# Antibody contacts on an acidic face of biotin carboxyl carrier protein

A glutamate on a strand, ringed by hydrogen-bonding side chains from the starting antibody, marked this site on the biotin carboxyl carrier protein of acetyl-CoA carboxylase from Actinomycetes. All structures and binding effects described here were computed, not measured.

Target sequence: MATHEISTPLPGIFYRSPGPGKPPYVSEGDHVDAGQAIGLVEIMKQFSEVKSDVAGVIDEFVVDDLGEVDPGTVIAILTEDQ

Starting antibody Fv: VH: QVQLQESGPGLVKPSETLSLTCTVSGFSISDYNWHWVRQAPGKGLEWLGVIYPNGNTNYNTPFTSRLTISVDTSKNQFSLKLSSVTAADTAVYYCARSFYGGMDHWGQGTLVTVSS VL: EIVLTQSPDFQSVTPKEKVTITCRASQSVSLLLHWYQQKPDQSPKLLIKHTTTLISGIPSRFSGSGSGTDFTLTINSLEAEDAATYYCQQSVFGLYTFGQGTKLEIK

The two are predicted to dock like this:
């Protein structure tokens, strides 16, 4: 097993959900596929999905919902599938 | 105003099942990760297990065959059952919440003694 | 299995001194390392999450550093109320392992 960091190349505000009042894309303890969206980053009214580049289980989100991020900020830590 | 309160028998006989309940107020139990942690007298903290919002559980390796953690959303409670107890299971048992890292809310703890 | 080993197990300290406590993981935990304080007959209290993030309400004399396998909790100017047992805890691989604890006492 190996840990994997998901980070963002973009600065902005991180969102756990696709919109107000909607459920999060994923939660801690969920399995995700490679390419699966785990959140959004908003910069200057533009929204970009944050996607996992590996399949694995979300260990923890490092950035809270509505948290500020910079390029390279670690968003979440996963346990990668073998 | 978030409060966690452990409840259950303080004395359990060897070979029987230790059963505890954590009652949560101030937050919906369905939105967070919920843990049981214990501390034997004079010893350190020992994590037992977690239940996630999706209902999945992870248990610390020594407990995988004896431990069950479950949720009752209608009562906003989660519970611990530890089977086949021995004197080594005598400890203060804590319930705790985590979300976005770290266990940020803890119950007061309840002492459970395993004795004949 | 991940083992967290703290050093020292026990330290007698003088107020206003800088205190460091270390936590070593048997394998990388990335930045998922958290620190707790526990005073006698009390529940543990989260101080720092994700290696460096100070929890709201915790005095700024507490700080955390490190990554991967080697982590440090620092108390920059010890106060009498900081006498307690300190634990590190990791959260990778769906496990939530604690270190054995470090007890600080006031001289």
């Amino acid at each position: 097993m190996a840990t994997h960091e998901i980070s963002t190349p973009l600065p902005g505000i991180f969102y756990r959900s696709p919109g107000p009042g909607k459920p999060p894309y994923v939660s801690e303890g969920d399995h995700v596929d490679a390419g699966q969206a785990i959140g959004l980053v908003e910069i200057m009214k533009q929204f970009s999905e944050v996607k996992s580049d590996v399949a694995g289980v979300i260990d923890e989100f490092v950035v809270d919902d509505l948290g500020e991020v910079d390029p390279g900020t670690v968003i979440a830590i996963l346990t990668e599938d073998q | 105003q978030v409060q966690l309160q452990e409840s259950g028998p303080g004395l359990v006989k060897p070979s029987e099942t230790l059963s505890l309940t954590c009652t949560v107020s101030g937050f919906s139990i369905s939105d967070y990760n919920w843990h049981w942690v214990r501390q034997a007298p004079g010893k350190g903290l020992e994590w037992l297990g977690v239940i996630y919002p999706n209902g999945n559980t992870n248990y610390n390796t020594p407990f995988t065959s004896r431990l069950t953690i479950s949720v009752d959303t209608s009562k906003n409670q989660f519970s611990l059952k530890l089977s086949s107890v021995t004197a080594a299971d005598t400890a203060v048992y804590y319930c705790a919440r985590s979300f976005y890292g770290g266990m940020d809310h803890w119950g007061q703890g309840t002492l459970v003694t395993v004795s004949s | 299995e991940i083992v967290l080993t703290q050093s020292p197990d026990f330290q007698s300290v003088t107020p206003k001194e800088k205190v460091t406590i270390t936590c070593r993981a048997s394998q990388s935990v990335s930045l998922l390392l958290h620190w707790y304080q526990q005073k006698p007959d009390q529940s543990p209290k989260l101080l720092i999450k994700h290696t460096t993030t100070l929890i709201s309400g915790i005095p700024s004399r507490f700080s955390g550093s490190g990554s991967g396998t080697d982590f440090t909790l620092t108390i920059n100017s010890l106060e009498a109320e900081d006498a307690a047992t300190y634990y590190c805890q990791q959260s990778v691989f769906g496990l939530y392992t604690f270190g054995q604890g470090t007890k600080l006492e006031i001289k």

HC and LC denote the antibody's heavy and light chains, each numbered sequentially. Every mutant was made from, and compared with, the working design, meaning the best one up to that point.

## The CDR3 loops and CDR-L1

HC p.Gly102Gln with LC p.Phe93Gln gave a large predicted loss. In CDR-L3, Phe93 had lain against target Met1, Ala2, Thr3 and Thr79, while Gly102 in CDR-H3 only grazed target Glu60. The mutant could not be placed reliably; either the lost aromatic surface or the added bulk may have been responsible.

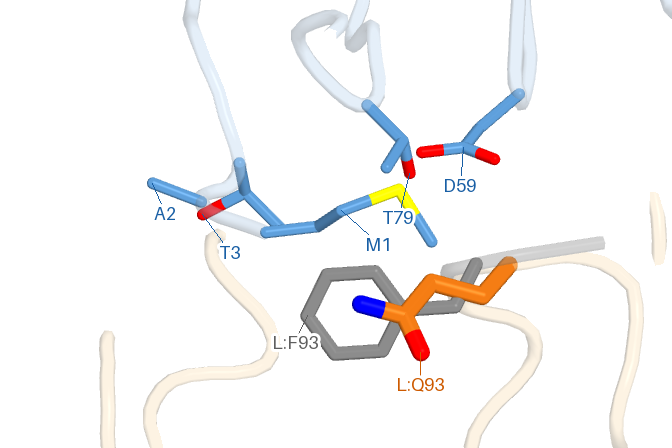
LC p.Phe93Gln, old side chain gray and new orange, with target Met1, Ala2, Thr3, Asp59 and Thr79 in blue. Only one of the repeated predictions is pictured each time, with dashes for its possible hydrogen bonds; a bond that most other predictions lack is treated as absent in the text.

HC p.Phe99Leu with LC p.Leu32Ile made binding more likely, by the model. Leu99 in CDR-H3 settled against target Glu28, which the phenylalanine had only brushed, and Ile32 in CDR-L1 kept the contacts with target Glu60 and Ile77. A closer aliphatic fit may have helped, though neither mutation was tested alone. Both entered the working design.

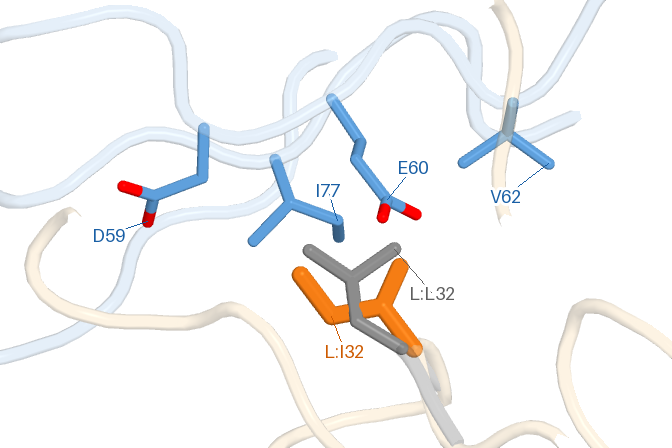
LC p.Leu32Ile with target Asp59, Glu60, Val62 and Ile77.

Pairing HC p.Gly101Pro with LC p.Ile32Ser brought a large predicted loss, and no dependable structure emerged. Serine would offer little of the nonpolar surface that had met target Glu60 and Ile77. Proline may have distorted CDR-H3 where it skirted target Glu28, Glu60 and Phe61.

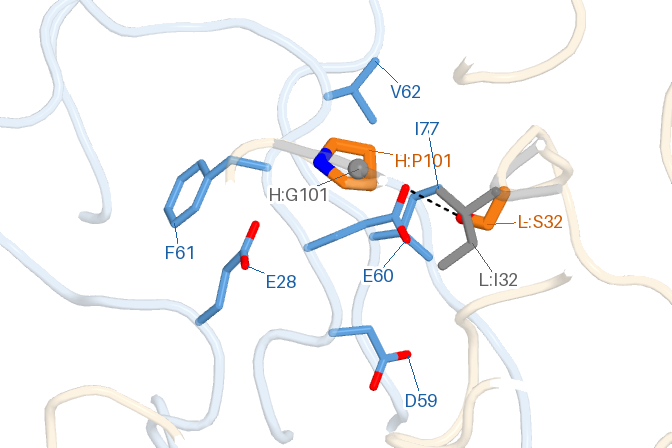
LC p.Ile32Ser and HC p.Gly101Pro with target Glu28, Glu60, Phe61 and Ile77.

## The flanks at CDR-H2 and CDR-L3

With HC p.Asn56Tyr and LC p.Val92Thr, the antibody was far less likely to bind, by the model. HC Asn56 had made glancing contact with target Gly29, and LC Val92 had rested on target Thr3. One position grew bulkier and the other more polar, but the uncertain structure left the cause open.

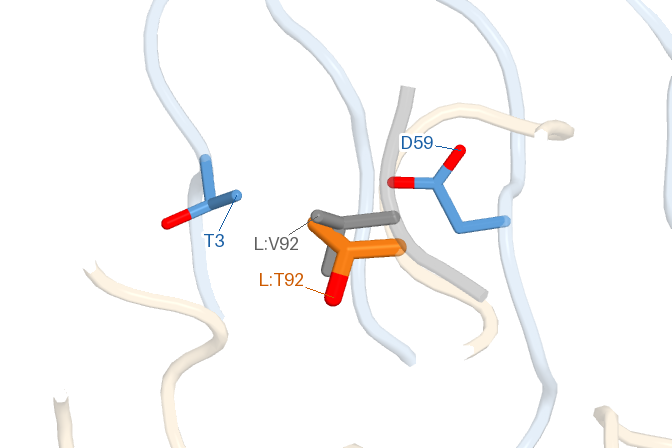
LC p.Val92Thr, overlaid on the earlier design's pose, with target Thr3 and Asp59.

HC p.Asn54Asp alone caused a large predicted loss. The asparagine had hydrogen-bonded to target Asp30, and the mutant found no convincing placement. Aspartate has nearly the same shape but replaces a hydrogen-bond donor with negative charge, probably turning attraction into repulsion.

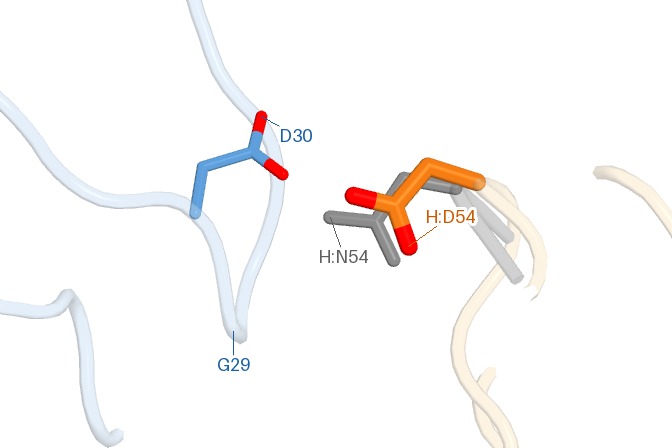
HC p.Asn54Asp, overlaid on the earlier design's pose, with target Gly29 and Asp30.

## Around target Glu60 and Phe61

LC p.Ile32Asn with LC p.Ser91Gly lowered the modelled chance of binding sharply. The pair removed both the hydrophobic side chain against target Glu60 and Ile77 and a CDR-L3 hydroxyl bonded to Glu60. No trustworthy pose resulted, and this mutant could not separate the two effects.

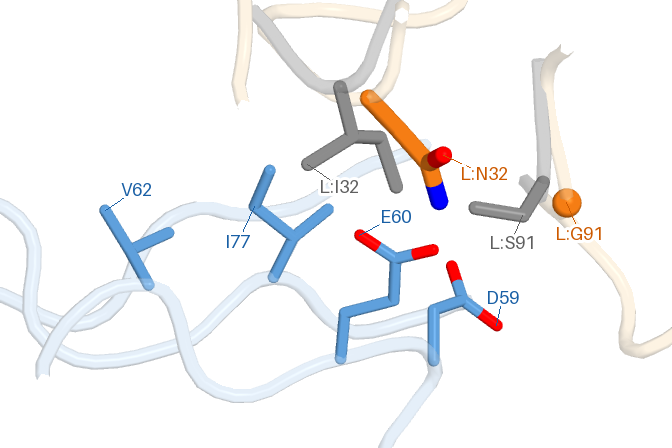
LC p.Ile32Asn and p.Ser91Gly with target Asp59, Glu60, Val62 and Ile77.

LC p.Leu31His with LC p.His50Phe produced a predicted loss. His31 in CDR-L1 still touched target Val74 but no longer Val62. In CDR-L2, Phe50 lay against target Glu60 and Val62 but could not supply histidine's hydrogen bond to Glu60. The salt bridge from LC framework Lys49 to target Asp64 also disappeared, so poorer polar pairing plausibly contributed.

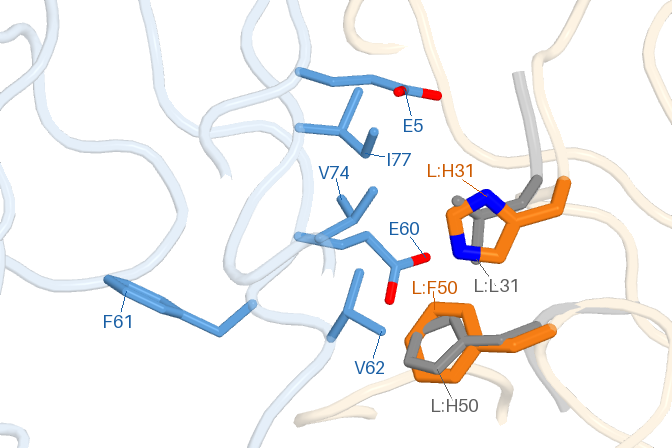
LC p.Leu31His and p.His50Phe with target Glu60, Val62 and Val74.

HC p.Tyr100Asn with HC p.Gly101Asn left predicted binding about the same, and neither was kept. HC Asn100 retained the backbone hydrogen bond to target Glu28 and contact with Phe61, but gave up tyrosine's contacts with Arg16 and Asp64. HC Asn101 just grazed target Glu60. Elsewhere, HC Leu99 left target Glu28 and LC Ser30 reached target Ile77. The tyrosine ring thus seemed dispensable in this combination.

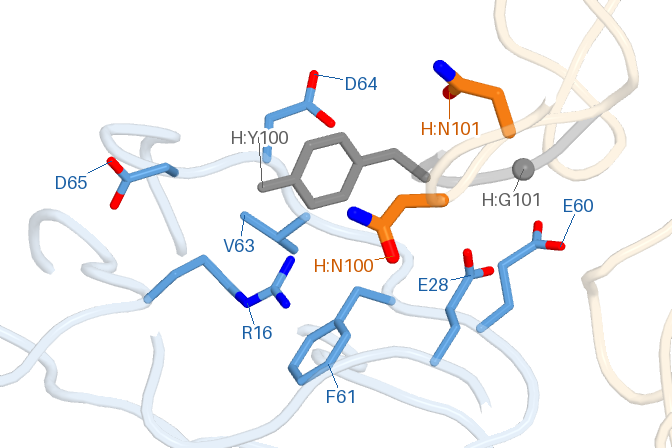
HC p.Tyr100Asn and p.Gly101Asn with target Arg16, Glu28, Glu60, Phe61 and Asp64.

## The light chain near target Thr3, Asp59 and Ile77

For LC p.Val92Ser with LC p.Gly94Leu, the predicted loss was large, and the complex was poorly defined. In CDR-L3, Val92 had met target Thr3, and the Gly94 backbone had hydrogen-bonded to target Asp59. Leucine may have crowded that turn or disfavored a conformation open to glycine.

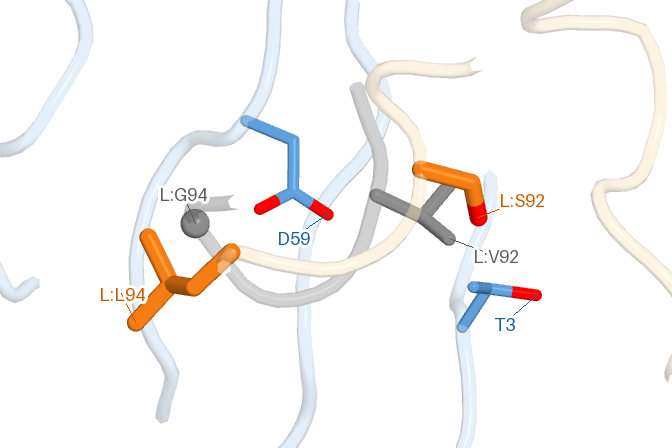
LC p.Gly94Leu and p.Val92Ser, overlaid on the earlier design's pose, with target Thr3 and Asp59.

LC p.Thr51Ile with LC p.Val92Ser yielded a predicted gain, and both were carried forward. Position 51 in CDR-L2 had no lasting target contact before or after, and LC Ser92 only brushed target Thr3 and Asp59. LC Leu31 gained packing with target Ile77, while HC Tyr100 lost packing with target Arg16. These shifts did not clearly explain the gain, but serine's acceptance here pointed to LC Leu94 as the previous mutant's likelier problem.

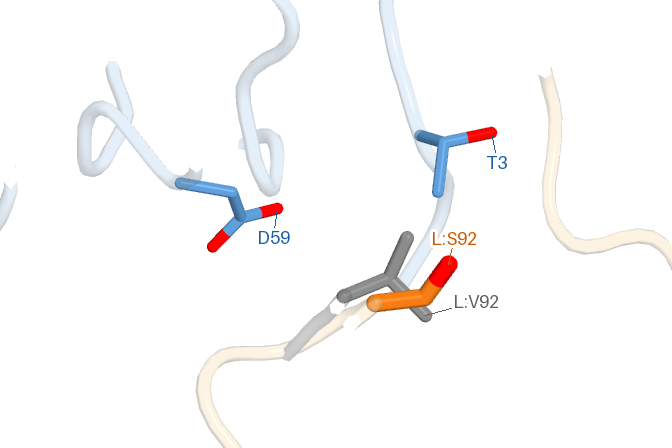
LC p.Val92Ser with target Thr3 and Asp59.

HC p.Pro53Lys with LC p.Ile32Trp made binding far less likely, by the model, and gave no reliable arrangement. Tryptophan may have been too big for isoleucine's place against target Glu60 and Ile77. Replacing the proline, which had lightly touched target Glu28, could also have loosened CDR-H2.

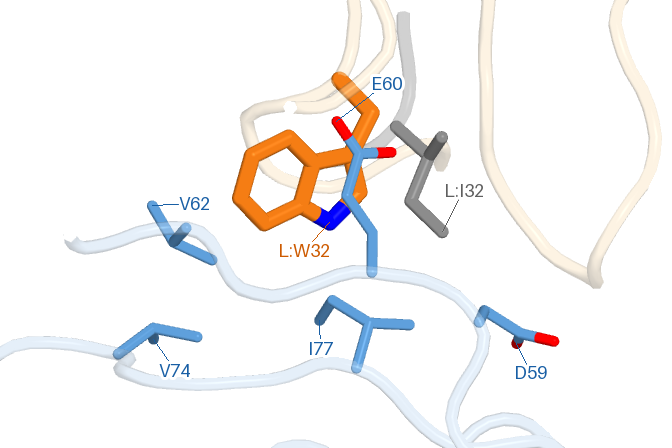
LC p.Ile32Trp with target Glu60, Val62, Val74 and Ile77.

## CDR-H1 and CDR-H3

On its own, HC p.Asn33His led to a large predicted loss. This CDR-H1 asparagine had hydrogen-bonded to target Glu28. Histidine can also donate such a bond, so its larger ring or different geometry was the likely obstacle, though the pose was too uncertain to tell.

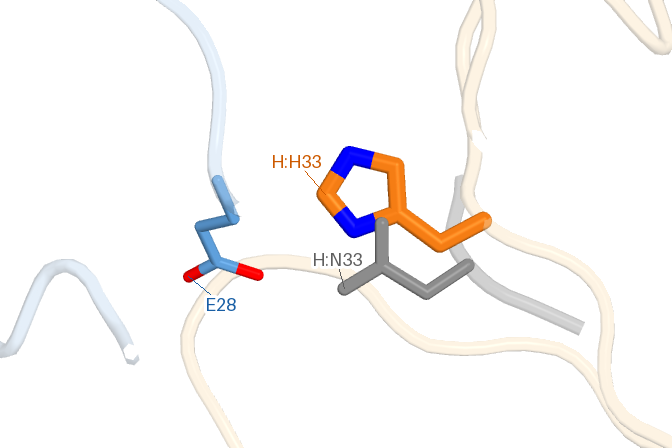
HC p.Asn33His with target Glu28.

The mutant carrying HC p.Tyr32His and HC p.Gly101Ala was much less likely to bind, by the model. Neither residue at HC position 32 held a target contact, and HC Ala101 scarcely reached target Glu60. HC Tyr100 regained packing with target Arg16 but lost Val63 and its bond to the Asp65 backbone, while HC Leu99 slipped off target Glu28. CDR-H3 had probably shifted, although size alone was a poor explanation, since asparagine had been tolerated at position 101 in another pairing.

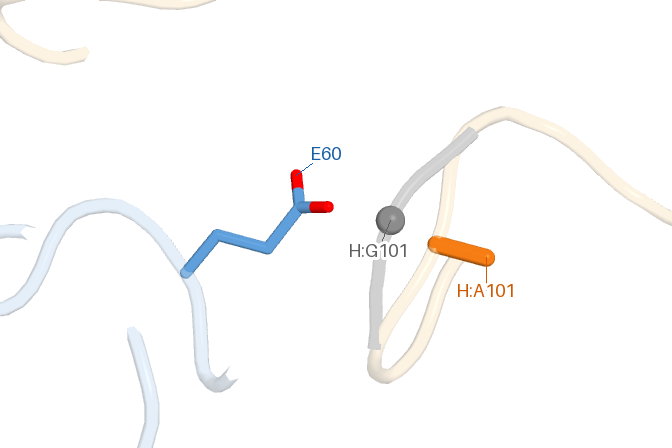
HC p.Gly101Ala with target Glu60.

## CDR-L3 and CDR-L1, from target Glu60 to the N terminus

LC p.Ser91Gly alone gave a predicted gain and joined the working design. Serine's hydrogen bond to target Glu60 vanished, but LC Tyr96 supplied one instead, and HC Asn56 bonded to the target Gly29 backbone. LC Ser30 lost its bond to target Glu5, and LC Phe93 released target Thr79. Glycine may have let the interface reseat, which suggested that LC Asn32 had driven the earlier paired loss.

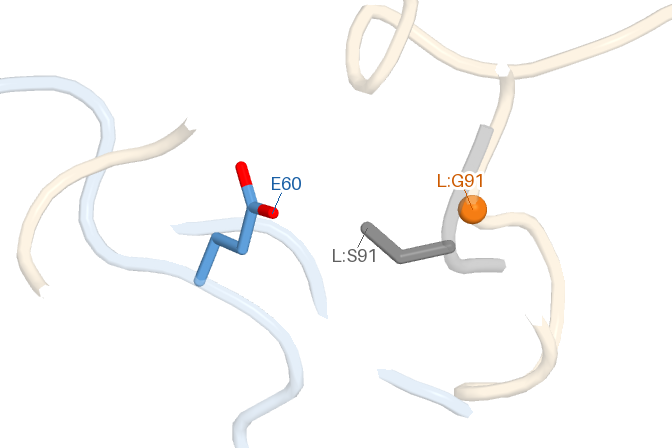
LC p.Ser91Gly with target Glu60.

Combining LC p.Ser30Arg with LC p.Phe93Met resulted in a predicted loss. Where serine had simply rested on target Thr3, arginine added hydrogen bonds to it, a salt bridge with Glu5 and contact with Ile77. Methionine kept target Thr3 and made a backbone bond to Asp59, but left Met1 and Ala2 uncovered. The bonds from HC Asn56 and LC Tyr96 also went, and these losses apparently outweighed the new contacts.

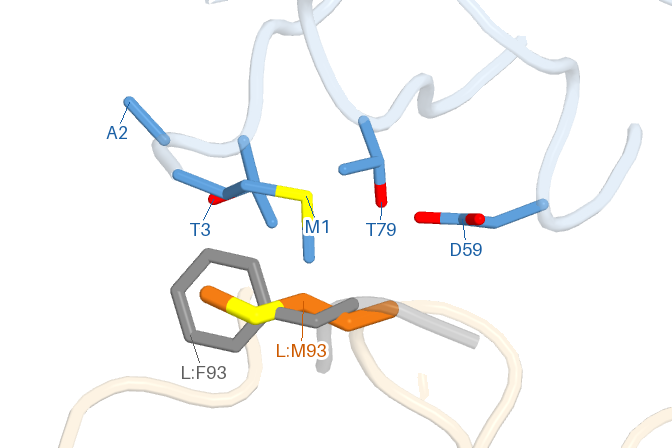
LC p.Phe93Met with target Met1, Ala2, Thr3, Asp59 and Thr79.

## The whole interface

The best design carried HC p.Phe99Leu together with LC p.Leu32Ile, p.Thr51Ile, p.Ser91Gly and p.Val92Ser. By the model, it was far more likely to bind than the starting antibody, and its interface was confidently predicted.

Final sequence: VH: QVQLQESGPGLVKPSETLSLTCTVSGFSISDYNWHWVRQAPGKGLEWLGVIYPNGNTNYNTPFTSRLTISVDTSKNQFSLKLSSVTAADTAVYYCARSLYGGMDHWGQGTLVTVSS VL: EIVLTQSPDFQSVTPKEKVTITCRASQSVSLILHWYQQKPDQSPKLLIKHITTLISGIPSRFSGSGSGTDFTLTINSLEAEDAATYYCQQGSFGLYTFGQGTKLEIK

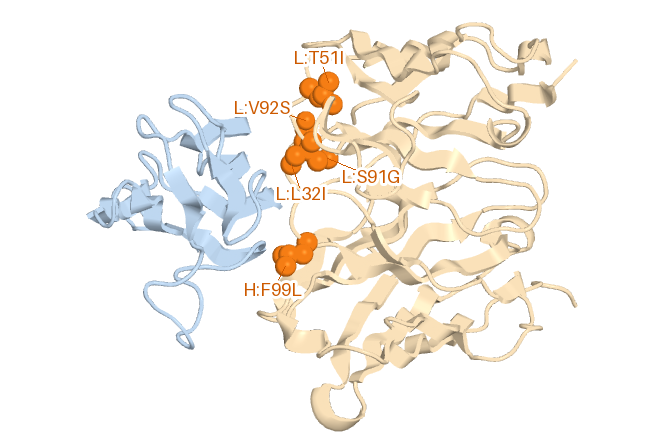
The final complex, target pale blue and antibody pale orange, with side chains that differ from the start as orange spheres.

The predictions favored hydrogen-bond donors facing the target's carboxylates: HC Asn33 at Glu28, HC Asn54 at Asp30, and LC His34, His50 and Tyr96 at Glu60, with positively charged LC Lys49 at Asp64. Nonpolar packing came from LC Leu31 and Ile32 around target Ile77, LC Phe93 over the target's N terminus, and HC Leu99 against target Glu28. HC Tyr100 reached target Arg16 and Phe61, though its ring appeared replaceable. Small residues suited LC positions 91, 92 and 94.

The clearest things to avoid were negative charge at HC position 54 and histidine at HC position 33. Paired mutations also argued, less directly, against polar or very large residues at LC position 32, bulk at LC position 94, proline or alanine at HC position 101, and removing the ring of LC Phe93.